Tuning a nanobody against the PTS transporter subunit EIIB

The target was the PTS transporter subunit EIIB from Bacillota, possibly a single domain of it: MTNQVLASTILEKVGGKENVKSVTHCMTRLRFSLIEIEKANQDELKAMNEIMGVVYKGGQFQLIIGPQVTNLYDEVMQLLPNQDKLQEEHCKIKE

The starting nanobody, numbered sequentially rather than by an antibody scheme, was: QVQLQESGGGLVQPGGSLRLSCAASGTTYGLILMGWYRQAPGKERELVASITDDGNTKYAESVEGRFTISRDNVKNTLYLQMNSLKPEDTAMYYCRDMMTGSWGQGTQVTVSS

Folding the sequences together gives this model.
């Protein structure tokens, strides 16, 4: 599936555009701050071939995408009006 | 450029086990996202399992509960423990650095009575 279609699909499954406070990314992960976390469909996201994992950590809803994450982030930002681009610097989080 | 070398393939009876290894060298980036793929004759390569550098894993539904991906960050080695093997698991198995797209040369796994 294309990054444009993937971006719109992800936005639907995290509860819609209106549920997104902000989005950032790191080297492999797309990171969402959501208004209502319960609107995100983790099971459907985990089932997508393009998503290597779903993690909720530190108040962020994270999707593990891999090396294409920057391109995907750009497509997501085109669908979210008035969002500034932000880059997270903690992609390698010690657990 | 990362170099990947798989080992541990072979012939095994149904219900048996094998452990695949993938030694990685030449990386300057670290092994951030690694995977095992397989390709049966006449089929496309499919992702079997993936693992991040912090240990987050994902499995194909067909192998969930039977296969375990793991890694040794000191040795830069990726593993696939394969239990309860079925004839349908017969394939060439490939290690991949999913950040760079680099492939190993593959190791054959054959499950036959």
């Amino acid at each position: 599936m294309t990054n444009q279609v993937l971006a719109s699909t992800i936005l639907e499954k995290v509860g819609g555009k209106e549920n997104v406070k902000s989005v950032t990314h790191c080297m492999t992960r797309l990171r969402f701050s959501l208004i209502e976390i319960e609107k995100a469909n983790q099971d459907e996201l985990k089932a997508m071939n393009e998503i290597m994992g779903v993690v909720y950590k530190g108040g962020q809803f994270q999707l593990i995408i891999g090396p294409q994450v920057t391109n995907l982030y750009d497509e997501v930002m085109q669908l979210l009006p008035n969002q500034d681009k932000l880059q997270e610097e903690h992609c390698k989080i010690k657990e | 450029q990362v170099q990947l070398q798989e080992s541990g393939g072979g012939l095994v009876q149904p219900g048996g086990s094998l452990r695949l290894s993938c030694a990685a060298s030449g990386t300057t980036y670290g092994l951030i996202l690694m995977g095992w793929y397989r390709q049966a004759p006449g089929k496309e390569r499919e992702l079997v399992a993936s693992i991040t550098d912090d240990g987050n894993t994902k499995y194909a539904e067909s192998v969930e509960g039977r296969f375990t991906i793991s890694r040794d960050n000191v040795k830069n080695t990726l593993y696939l423990q394969m239990n309860s093997l079925k004839p349908e698991d017969t394939a060439m198995y490939y290690c991949r650095d999913m950040m760079t797209g680099s492939w190993g040369q593959g190791t054959q796994v054959t499950v036959s009575s």

Every structure and outcome here came from computation, and none from measurement.

Introducing T52W and D54Q together in CDR2 was predicted to lower binding sharply relative to the starting design. The binder's T52 had rested against target I64, and its D54 had formed a salt bridge with target R29, both on strands. With a bulky tryptophan and a neutral amide in their places, the nanobody could no longer be positioned reliably. Either substitution could have been responsible.

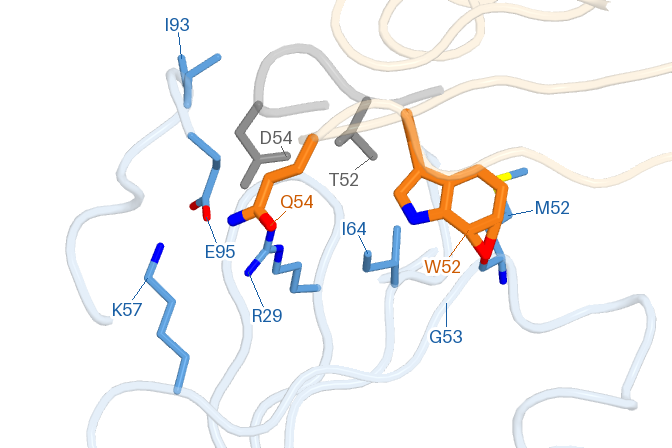
T52W and D54Q near target R29, M52 and I64, with old side chains in gray, new ones in orange and target residues in blue. The close-ups each come from a single predicted structure, whose polar contacts are dashed; the description keeps to bonds found in a majority of the models.

Scoring D54Q alone suggested much poorer binding, again without a dependable binding mode. Glutamine can form hydrogen bonds, but it is longer than aspartate and lacks the charge that paired with target R29. The salt bridge therefore seemed important. Since D54Q did so much harm by itself, the effect of T52W remained unknown.

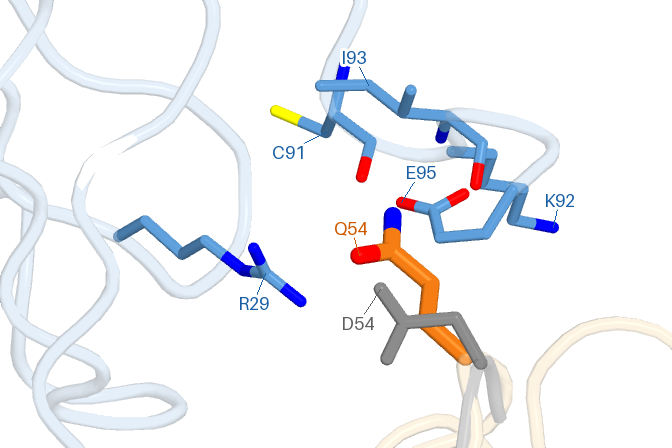
D54Q overlaid on the earlier design's pose, near target R29.

In terms of binding, D53E with D54E presumably made the nanobody inferior to the starting design. Binder D53 had only grazed target K92, while D54 held the salt bridge. Both glutamates kept the negative charge but carried it one carbon farther out, and the modelled placement became uncertain. Reach may have mattered as well as charge, though the two substitutions could not be separated.

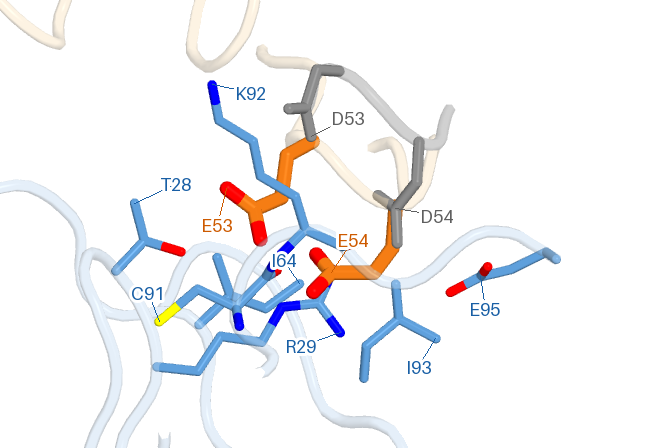
D53E and D54E overlaid on the earlier design's pose, near target R29 and K92.

Introducing Y29F in CDR1 was expected to weaken binding greatly. The binder's tyrosine had leaned on M27 in a target loop, and the phenylalanine version found no settled position. Only a hydroxyl was removed, and no hydrogen bond from it to the target had been seen, so the contacts did not explain the loss.

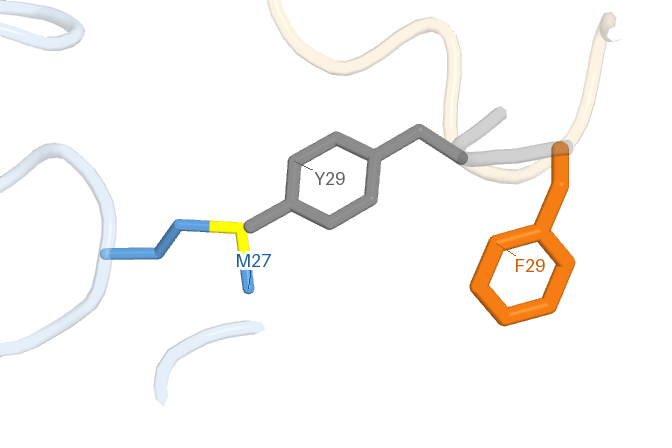
Y29F overlaid on the earlier design's pose, beside target M27.

Scoring D53W pointed to far poorer binding. This CDR2 aspartate had hardly met the target, brushing only K92, yet with tryptophan there the complex could not be modelled with confidence. Aspartate often helps shape tight turns, so one possibility was that it supported the loop presenting binder D54.

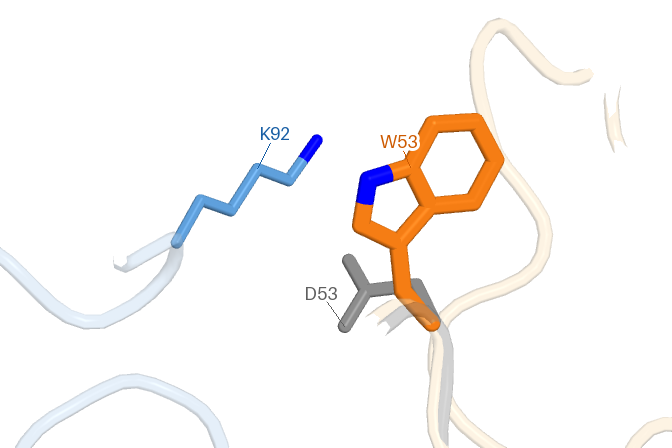
D53W overlaid on the earlier design's pose, beside target K92.

For target binding, K58E in CDR2 presumably left the candidate behind the starting design. The binder's lysine had hydrogen-bonded to the backbone of target K46, M48 and I51, where a helix gives way to a loop, and lay against target M52. A lysine's positive tip suits a cluster of backbone carbonyl oxygens, whereas glutamate cannot donate to them and would likely be repelled. No reliable arrangement emerged.

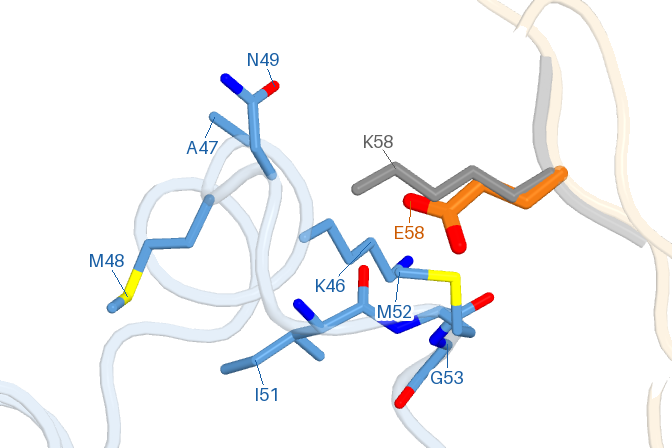
K58E overlaid on the earlier design's pose, near target K46, M48, I51 and M52.

Introducing Y29S and I32L together in CDR1 was predicted to raise binding. Both original residues had touched target M27. The small serine made no lasting contact, while the leucine reached both M27 and T28 of the target. In CDR3, binder M99 gave up target M27 and picked up G66. Leucine's different branching may have fitted this loop better, but neither substitution could be credited alone. Both were kept, and this candidate became the best design so far.

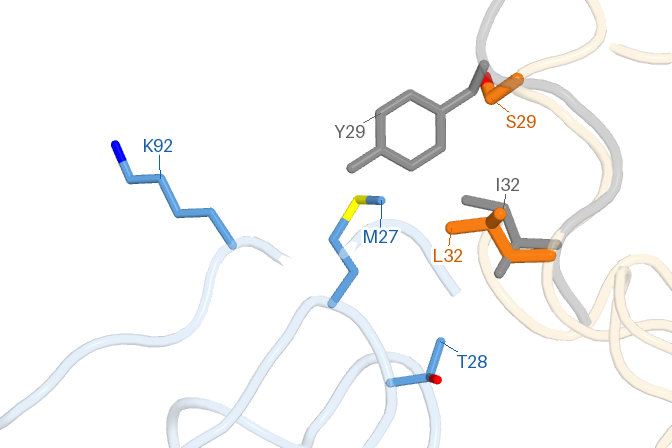
Y29S and I32L near target M27 and T28.

Scoring D53Y on that new background suggested much poorer binding. Binder D53 now just skimmed target E95, and tyrosine left the nanobody without a clear placement. A second aromatic residue had fared badly at a position with almost no contact, which fitted an indirect role for the aspartate without establishing one.

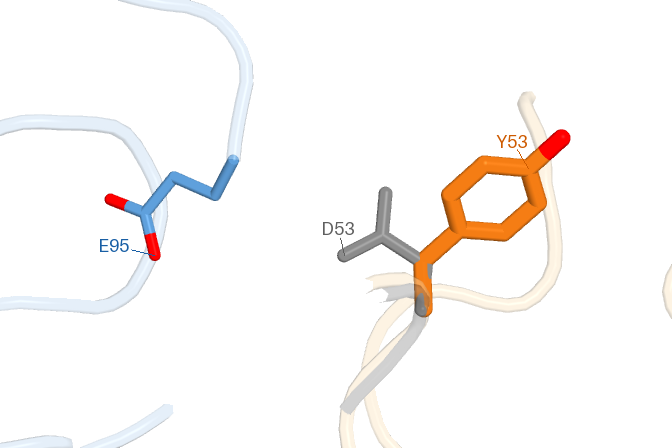
D53Y overlaid on the earlier design's pose, beside target E95.

As a binder, the L33H candidate was presumably far inferior to the best design so far. This CDR1 leucine had nestled against target M52, a natural pairing of two greasy side chains. Histidine brought a rigid, polar ring that probably suited the methionine less well, and the predicted complex became unreliable.

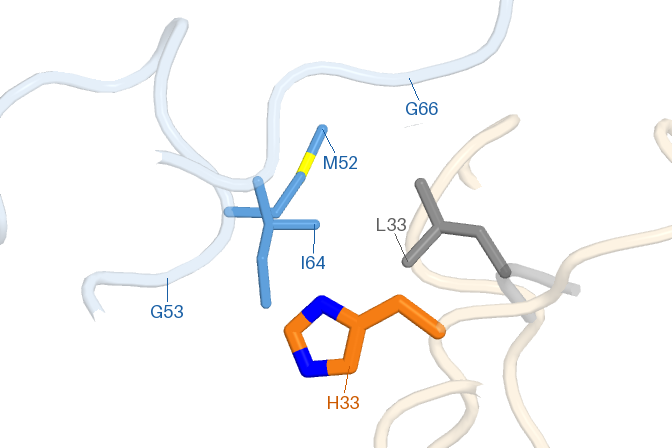
L33H near target M52, G53, I64 and G66.

Introducing K58I was predicted to cut binding severely, and it yielded no trustworthy pose. Isoleucine could in principle have kept a hydrophobic contact with target M52, but its side chain had no way to replace the lysine's hydrogen bonds to the target backbone. That suggested the trouble with K58E had gone beyond charge reversal.

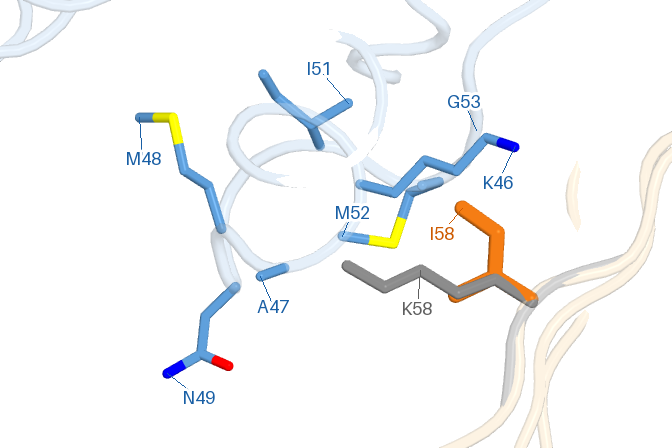
K58I overlaid on the earlier design's pose, near target K46, M48, I51 and M52.

Scoring M99I in CDR3 indicated far poorer binding. The binder's methionine had lain across target T28, G66 and P67, spanning two loops. Isoleucine is also hydrophobic, but it is shorter and branches next to the backbone, and this candidate did not dock convincingly. The site may have needed methionine's reach and flexibility.

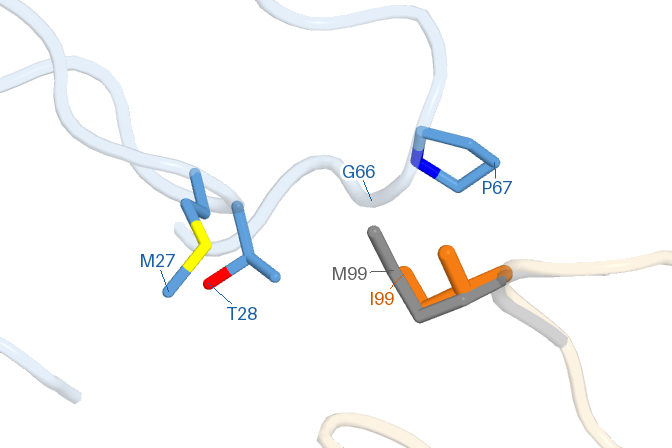
M99I overlaid on the earlier design's pose, near target M27, T28, G66 and P67.

Where binding was concerned, D53P with K58E presumably put the nanobody far below the best design so far. Proline replaced the aspartate that skimmed target E95, and glutamate again removed the donor facing the target backbone. The placement was unresolved. Proline may have strained CDR2, but K58E had already been unfavorable alone, so the proline's share was unclear.

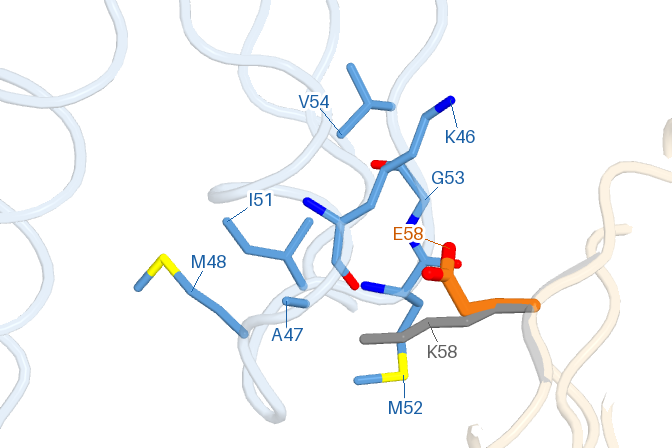
K58E overlaid on the earlier design's pose, near target K46, M48, I51 and M52.

Introducing L32I and N56F was expected to lower binding. Back as isoleucine, binder position 32 kept target M27 but lost T28. In CDR2, N56 had touched only target I64, whereas phenylalanine also covered G53 and V55. Elsewhere, binder D53 gained target K94, but binder L33 lost target M52 and binder M99 lost target G66. The large ring may have nudged the nanobody off other contacts, or the reversion may have been the cost.

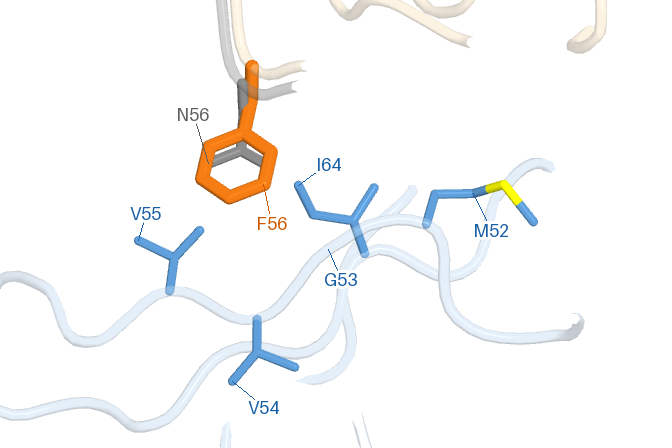
N56F near target G53, V55 and I64.

Scoring N56V suggested better binding. Valine kept the asparagine's contact with target I64 and added target V55, with no losses elsewhere. Those two strand residues formed a hydrophobic patch, which a compact nonpolar side chain plausibly matched better than a polar amide. The substitution joined Y29S and I32L in the best design so far.

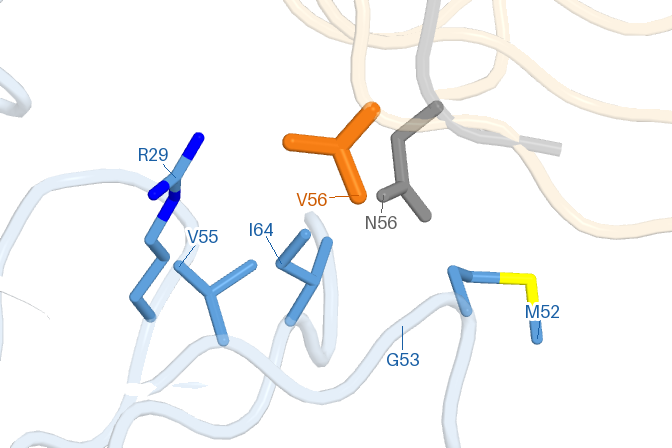
N56V near target V55 and I64.

In binding terms, K58V presumably made the candidate far inferior to the best design so far. Valine was too short and too nonpolar to imitate the lysine's bonds to the backbone of target K46, M48 and I51, and no stable placement was found. The gain at binder position 56 had apparently not made that anchor dispensable.

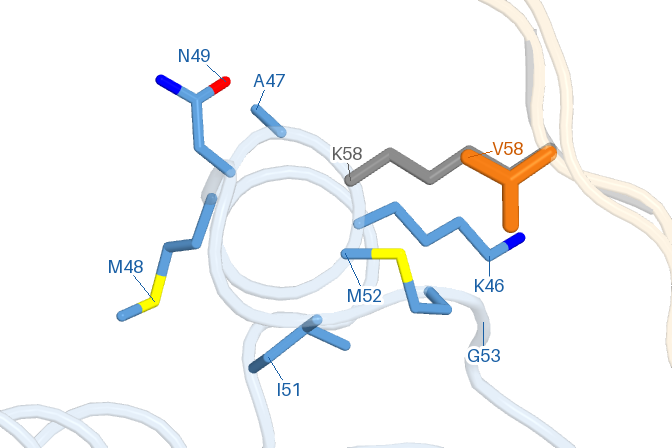
K58V overlaid on the earlier design's pose, near target K46, M48, I51 and M52.

Introducing V56I and M98W was predicted to reduce binding. Isoleucine met the same target residues as valine, V55 and I64. In CDR3, tryptophan kept the methionine's contact with target M52 and added P67. Binder L33 also gained target I64, while binder M99 lost target G66. That last contact had also disappeared with L32I and N56F, hinting that added bulk could unseat M99, though neither substitution was tested separately.

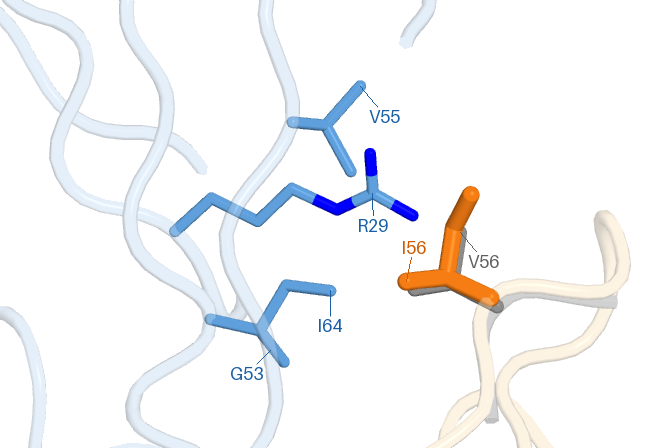
V56I near target V55 and I64.

Scoring S50N in CDR2 pointed to better binding. The binder's serine had scarcely reached target M52. The longer asparagine pressed against that residue and hydrogen-bonded to its backbone, and binder L33 gained a contact with target I64. The amide probably helped by satisfying a backbone group on the strand while filling a little more space. S50N was carried into the best design so far.

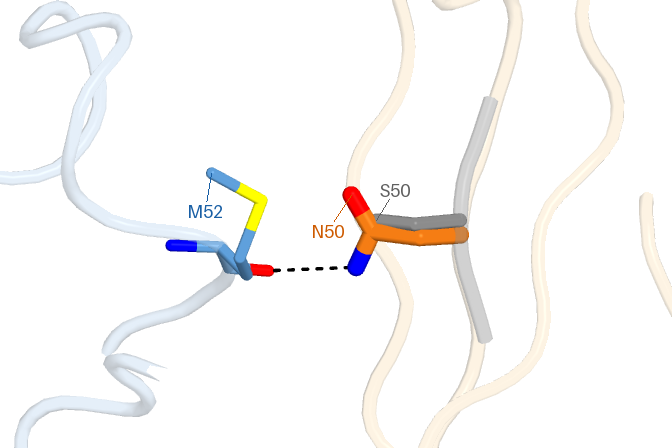
S50N beside target M52.

As for binding with K58I on this updated background, the candidate was presumably far inferior to the best design so far. Once more the lysine's backbone hydrogen bonds were given up, and the nanobody could not be placed with any certainty. The new bond from binder N50 to the nearby target M52 evidently did not compensate.

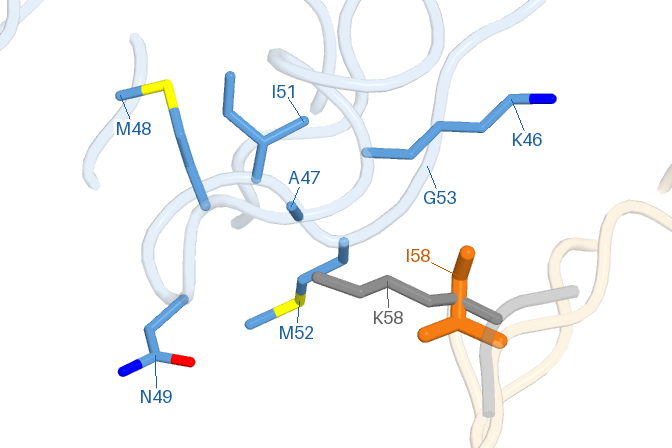
K58I near target K46, M48, I51 and M52.

The best design overall carried Y29S, I32L, S50N and N56V. It had a confidently modelled interface and was predicted to bind far better than the start. Its sequence was: QVQLQESGGGLVQPGGSLRLSCAASGTTSGLLLMGWYRQAPGKERELVANITDDGVTKYAESVEGRFTISRDNVKNTLYLQMNSLKPEDTAMYYCRDMMTGSWGQGTQVTVSS

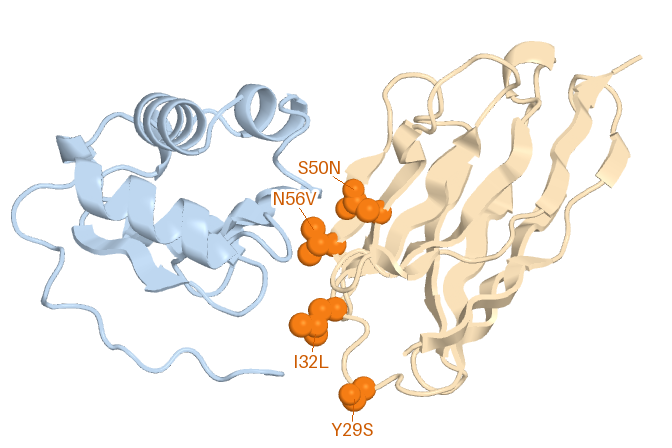
The final complex, with the target in pale blue, the binder in pale orange and side chains that differ from the start as orange spheres.

The predictions favored a binder with two charged anchors in CDR2. One was lysine at 58, bonding to the backbone of target K46, M48 and I51. The other was aspartate at 54, which in the final model paired with both R29 and K57 of the target. Asparagine at binder position 50 added a further backbone bond, to target M52.

Around these, the predictions favored modestly sized, mostly nonpolar side chains. Binder L33 and M98 covered target M52, binder L33, T52 and V56 met target I64, and V56 also reached target V55. On the target's loops, binder L32 lay against M27 and T28, in a design with serine at binder position 29, while the flexible M99 spanned target T28, G66 and P67.

The predictions argued against replacing binder K58 with an acidic or branched hydrophobic residue, neutralizing D54, putting histidine at 33 or putting isoleucine at 99. Aspartate was best left at 53 despite its slight contact. No candidate that introduced an aromatic ring came out ahead, even when the ring touched more of the target, although several of them carried a second substitution.